Interviewer: The target is a MADS-box domain-containing protein from Zingiber officinale: MVRGKTQIRRIENLASRQVTFSKRRRGLLKKAFELSVLCDVEIGLIIFSAHGKLYEFTSSRCPEKQRKESFWLLTVNRKLSAMNKLLMEENDRLQKQVSELVYQNGHMHQQVQNVCICDNKKHQL

The starting binder is a nanobody: QVQLVESGGGSVQPGESLRLSCQASGRDFDLDVMAWYRQAPGKQRELVARIVSSGGANYGDSAWGRFTISRDNTRNTVYLQMTSLNVEDTAVYYCNGIRVDFDNPGKRYDYWGRGTQVTVSS

In silico complex, binder last:
Amino acid sequence: MVRGKTQIRRIENLASRQVTFSKRRRGLLKKAFELSVLCDVEIGLIIFSAHGKLYEFTSSRCPEKQRKESFWLLTVNRKLSAMNKLLMEENDRLQKQVSELVYQNGHMHQQVQNVCICDNKKHQL
Amino acid sequence: QVQLVESGGGSVQPGESLRLSCQASGRDFDLDVMAWYRQAPGKQRELVARIVSSGGANYGDSAWGRFTISRDNTRNTVYLQMTSLNVEDTAVYYCNGIRVDFDNPGKRYDYWGRGTQVTVSS
């Protein structure tokens, strides 16, 4: 008898979050579409996920205009996703640098105090 | 894959009323917009009225104040109540339905009925 890890709950919770996001995104897009129909307006929607995914919608019925807008949005998504990844990596690097500098600062303060103690003992002799 | 069948057309005298209906049949899915268009001989097809699945509607200039669009989402049926008809309303009236794939919003599907004749003559 093999006991499986019940800790796969994070994966199940992630899947539930993805299903909820997809359902609510469809609802938002439907509302945007209805607004475009009822008010004779063109609507574009851009949704960025925390993982850098881009979701786009346009209400335009013109194939050439719709194609151009979709290509532009795909290009923007790709660039923003790459920049987000680079910023996250730089943030991690900077956090490590700060931690190391805090450690070195504490070491230097200890050395300064030792020098001051020695100087005081000289003057008291 | 979706069929739209209009009914309720016919001949009436000026000032009378007529109610058109359009039944959508086919696979089980909702149409996001249902609409009525009309085309008189020698003229381009024009919008009469549109209704979205949430019940909001808008109307073409020629229908304002005289026509009412409504829909029954459980039966995928749209209605056009026409009042105060005049000779200029003589046309073939077409039912239109639009479905949008919101997982792939560049994909839209238009469906058209065969049309029903409305004739207003004295």

How does it sit?

Designer: Its CDR2 loop meets the target helix carrying Glu34, Val37 and Leu38, while CDR1 and CDR3 gather around target Phe33. Numbering is sequential along each chain. All structures and binding effects here are computed, not measured.

Interviewer: The first round is Pro105Asn. The binder's proline rests against target Phe57. What happens?

Designer: The prediction is about level, so the starting design remains the incumbent. Asn105 only grazes target Glu56 and Phe57. Binder Phe102 picks up Phe57, perhaps offsetting lost hydrogen bonds to the target backbone.

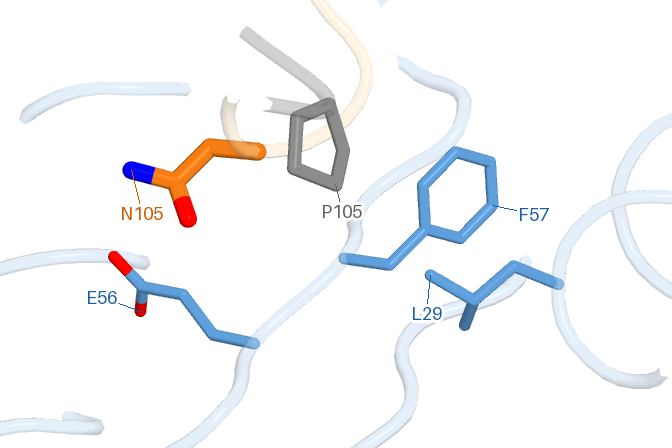
Pro105Asn near target Leu29, Glu56 and Phe57, with the old side chain gray, the new one orange and target residues blue. Each close-up shows one of several predicted models, with close polar atoms joined by dashes; the text counts only contacts that most of the models share.

Interviewer: What about Val52Gln with Ser54His? The valine touches target Glu34, Val37 and Leu38, and the serine hydrogen-bonds to Glu34.

Designer: The pair scores far below the incumbent. No reliable pose emerges, so contacts cannot explain the drop, and neither substitution can be singled out.

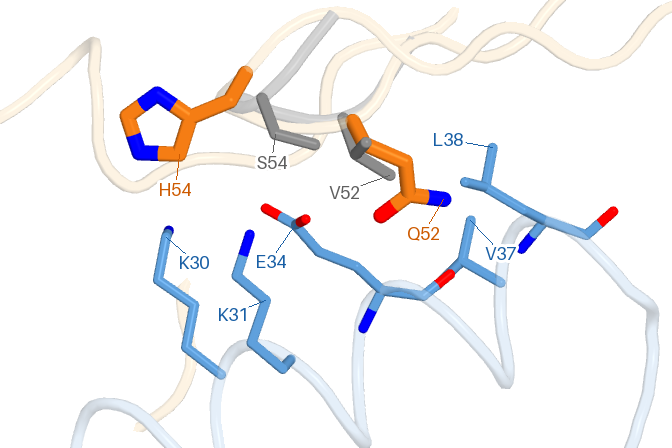
Val52Gln and Ser54His, overlaid on the earlier pose near target Glu34, Val37 and Leu38.

Interviewer: And Val52Asn with Pro105Trp, changing that same valine and the proline on target Phe57?

Designer: The predicted effect is strongly negative, again without a dependable pose. A polar residue may suit the valine's largely hydrophobic site poorly, though the bulky tryptophan could also be responsible.

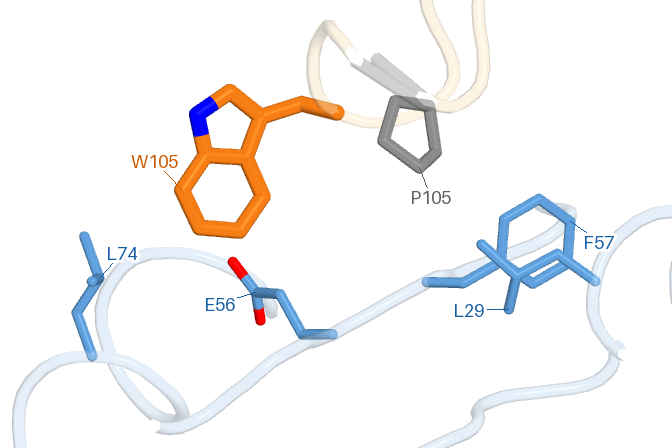
Pro105Trp, overlaid on the earlier pose near target Leu29, Glu56, Phe57 and Leu74.

Interviewer: Phe102Val replaces a ring lying against target Arg26, Leu29, Lys30 and Phe33. How does it fare?

Designer: It is a poorer predicted binder. Its placement is uncertain, but valine is probably too short to span that patch.

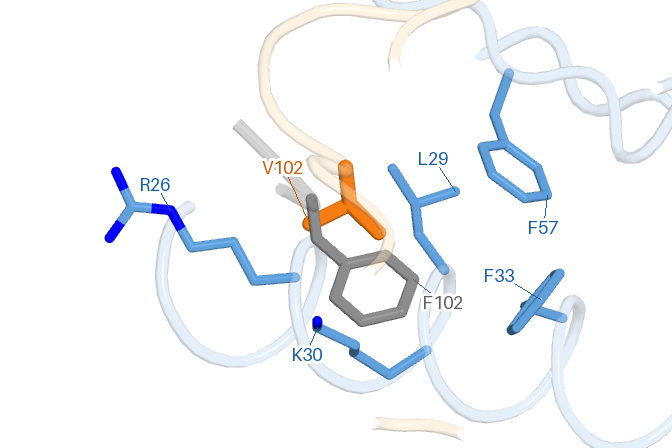
Phe102Val beside target Arg26, Leu29, Lys30 and Phe33.

Interviewer: Pro105Asn returns at the Phe57 contact, now with Arg108Tyr. The arginine touches target Phe33, hydrogen-bonds to the backbone of Thr58 and Ser59, and lies near Arg61.

Designer: This comes out ahead in the prediction, and both substitutions enter the incumbent. The pose shifts. Tyr108 lies against target Phe33, Arg61, Cys62 and Pro63, keeping the Thr58 bond, while Asn105 makes a backbone hydrogen bond with Arg61. Binder Tyr37 and Arg50 reach target Arg67 and Glu64, respectively. Since Pro105Asn alone is neutral, tyrosine likely drives the gain, replacing charge repulsion with packing.

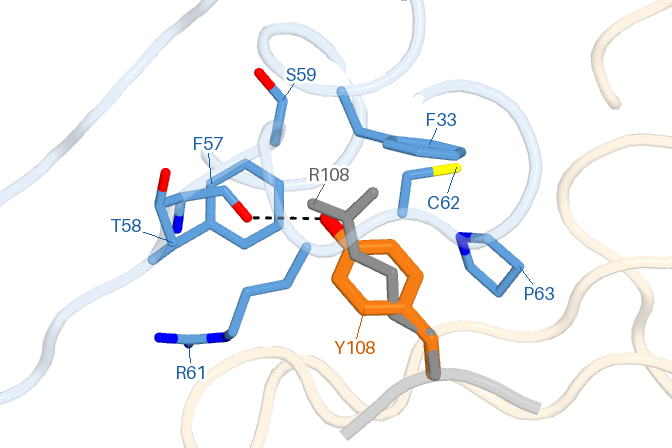
Arg108Tyr near target Phe33, Thr58, Arg61 and Pro63, with the old binder overlaid on the new pose.

Interviewer: Binder Asp110 now touches target Pro63 and forms a salt bridge with Arg67. What does Asp110Pro do?

Designer: It is far inferior by the score, with no trustworthy pose. Proline cannot make the salt bridge and may also distort the loop.

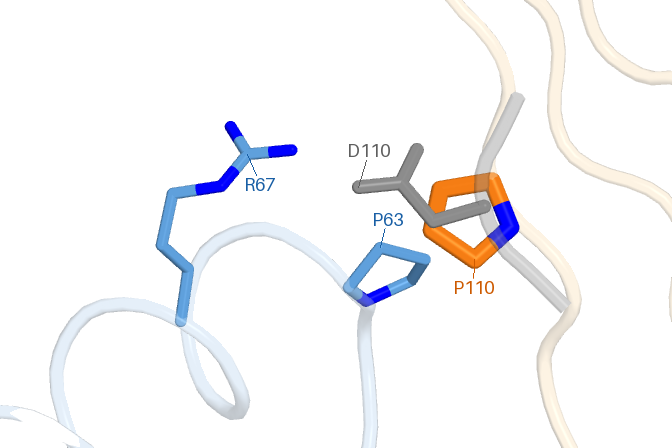
Asp110Pro beside target Pro63 and Arg67.

Interviewer: And Ile98Trp with Asp110Phe, where both original residues touch target Pro63?

Designer: They come out behind in the prediction. Trp98 reaches target Phe33, Val37, Cys62 and Pro63, and Phe110 keeps Pro63. But target Arg67 loses its salt bridge and its hydrogen bond with binder Tyr37. The added packing apparently does not compensate.

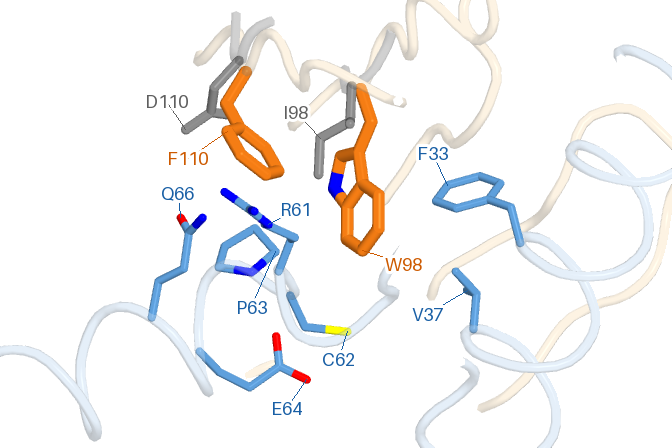
Ile98Trp and Asp110Phe near target Phe33, Val37, Cys62 and Pro63.

Interviewer: Gly56Thr adds a side chain where the binder just brushes target Leu38. Does that matter?

Designer: It scores about the same and is not kept. Thr56 settles against Leu38, but binder Val52 loses target Val37, and binder Ser54 loses a backbone hydrogen bond with Glu34. The changes may cancel.

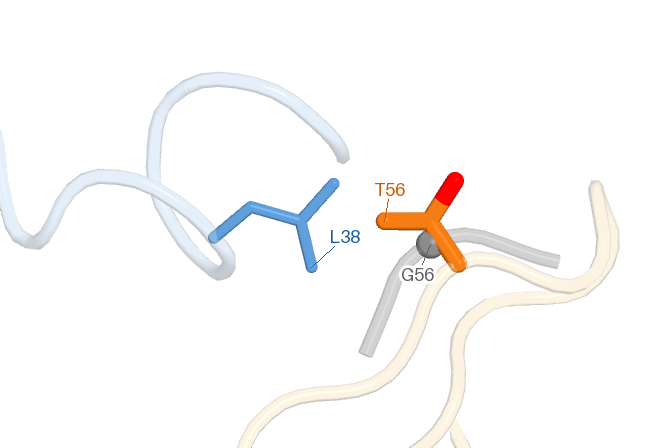
Gly56Thr beside target Leu38.

Interviewer: What of Val100Thr with Tyr108Met? Both original residues touch target Phe33, and the tyrosine also reaches Thr58 and Arg61 through Pro63.

Designer: The predicted effect is negative. Thr100 scarcely reaches Phe33. Met108 touches target Phe33, Ser60 and Arg61 but lacks the Thr58 bond, and contacts with Arg67 fall away elsewhere. Either substitution could loosen the fit.

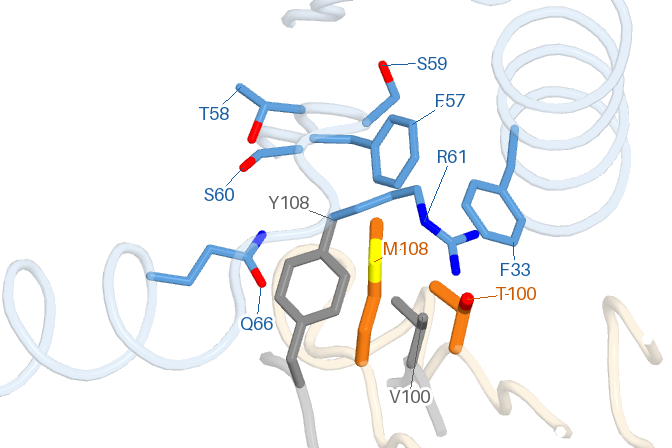
Val100Thr and Tyr108Met near target Phe33, Thr58, Ser60 and Arg61.

Interviewer: Next come Asp32Tyr and Gly106Met. The aspartate pairs with target Lys30 and touches Phe33, while the glycine skims Glu56 and Phe57.

Designer: That variant scores below the incumbent. Met106 rests on target Leu29 and Phe57, but Tyr32 finds no stable partner. Binder Ser54 also releases target Glu34, and binder Phe102 leaves Phe33. Those losses probably outweigh the methionine's packing.

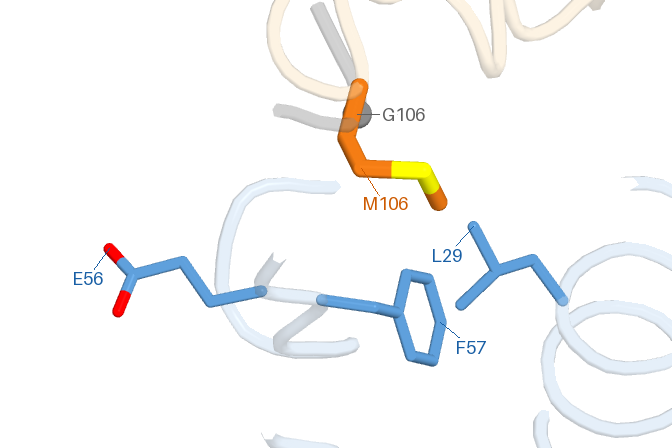
Gly106Met beside target Leu29, Glu56 and Phe57.

Interviewer: Val33Leu lengthens a CDR1 side chain touching target Phe33 and Val37. What follows?

Designer: It is a better predicted binder and becomes the incumbent. Leu33 keeps both contacts and reaches target Glu64, while binder Asn58 settles against Leu38. The extra carbon plausibly fills space without changing the site's chemistry.

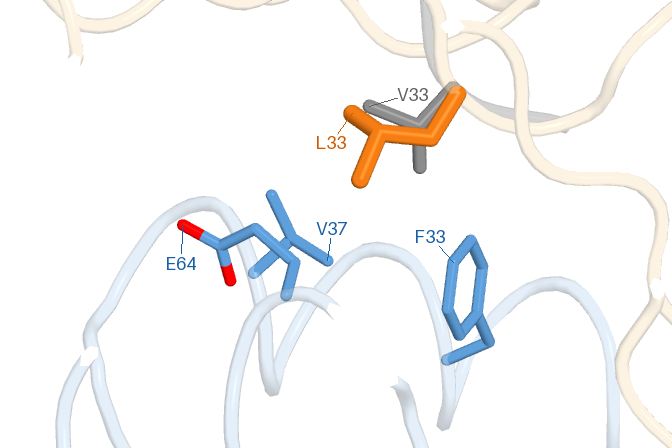
Val33Leu beside target Phe33, Val37 and Glu64.

Interviewer: How about Val52Glu with Asp103His? The valine sits on target Glu34, Val37 and Leu38, and the aspartate forms salt bridges with Arg25 and Arg26.

Designer: They fall far behind in the prediction. Glu52 puts negative charge beside Glu34, which loses its hydrogen bonds with binder Ser53 and Ser54. His103 touches and hydrogen-bonds to Arg26, but the salt bridges vanish. Repulsion and lost charge pairing may both contribute.

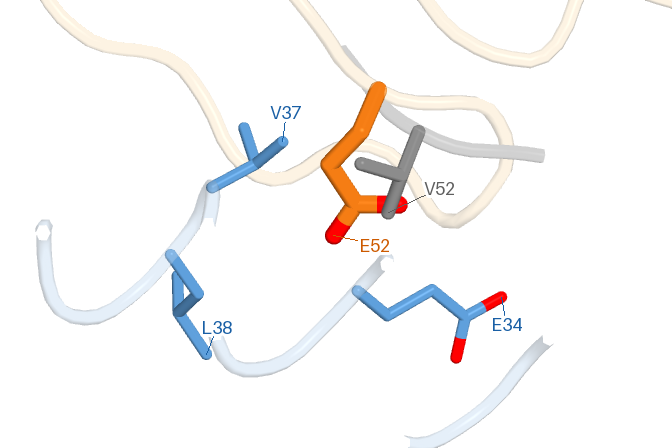
Val52Glu beside target Glu34, Val37 and Leu38.

Interviewer: And Val100Arg with Asp103Glu, changing the valine on target Phe33 and that same aspartate?

Designer: The pair is inferior by the score. Glu103 preserves both salt bridges, whereas Arg100 contacts target Phe57 instead of Phe33, and binder Tyr108 loses its Thr58 bond. That suggests position 100 is the problem, though this round does not isolate it.

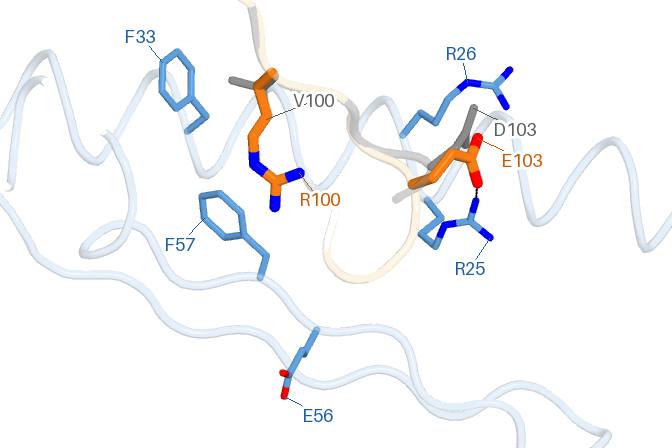
Val100Arg and Asp103Glu near target Arg25, Arg26, Phe33 and Phe57.

Interviewer: Consider Ser53Glu with Tyr108Glu. The serine hydrogen-bonds to target Lys30 and Glu34, and the tyrosine lies among Phe33, Arg61, Cys62 and Pro63.

Designer: This is a poorer predicted binder. Glu53 forms a salt bridge with target Lys30, and Glu108 with Arg61, but the ring's packing and its Thr58 bond disappear. Complementary charge seems insufficient to replace them.

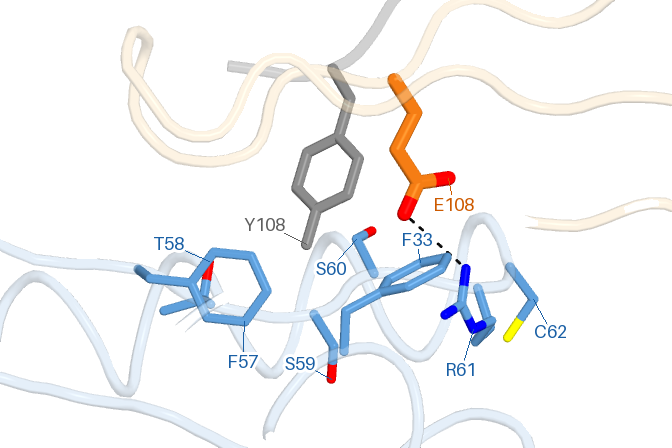
Tyr108Glu near target Phe33, Thr58, Arg61 and Cys62.

Interviewer: What about Arg50Leu with Ser53Arg? Binder Arg50 touches target Val37 and bonds to its backbone, pairs with Asp40 and Glu64, and sits near Lys68. The serine bonds to target Lys30 and Glu34.

Designer: The pair is superior by the score and is kept. Leu50 rests against target Val37 and Glu64, and Arg53 makes a backbone hydrogen bond with Glu34. Binder Tyr37 gains packing against Arg67, and binder Asn58 bonds to Val37's backbone. However, position 50's salt bridges go, as do binder Asp32's bridge to Lys30 and binder Leu33's contact with Val37. Relief of repulsion near Lys68 may help, but neither substitution can take sole credit.

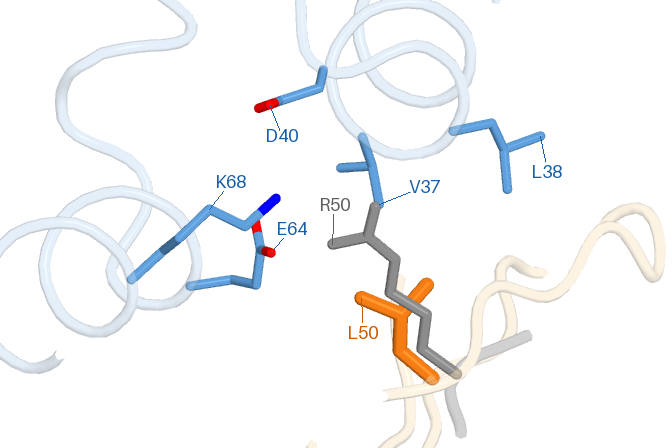
Arg50Leu near target Val37, Asp40, Glu64 and Lys68.

Interviewer: Which design is best overall?

Designer: The one carrying Val33Leu, Arg50Leu, Ser53Arg, Pro105Asn and Arg108Tyr. It scores far above the start, with moderate confidence in its predicted interface.

Its sequence is: QVQLVESGGGSVQPGESLRLSCQASGRDFDLDLMAWYRQAPGKQRELVALIVRSGGANYGDSAWGRFTISRDNTRNTVYLQMTSLNVEDTAVYYCNGIRVDFDNNGKYYDYWGRGTQVTVSS

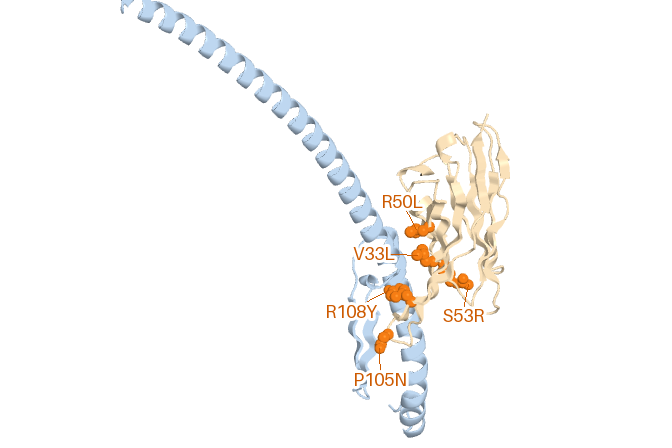
The whole final complex, with the target pale blue, the binder pale orange and side chains that differ from the start as orange spheres.

Interviewer: What does this target want from a binder?

Designer: The predictions favor a hydrophobic cluster around target Phe33, with leucine at binder position 33, valine at 100, and aromatic rings at 102 and 108. Along the same helix, they favor nonpolar binder Leu50 and Val52 against target Val37, with Ser54 hydrogen-bonding to target Glu34. Acidic residues suit binder position 103, facing target Arg25 and Arg26, and position 110, facing Arg67.

They argue against polar or acidic replacements at 52, positive charge beside target Arg61, and giving up those rings or acids, although much of that evidence comes from paired substitutions. New contacts tend to be favored when the central packing and those acidic anchors survive.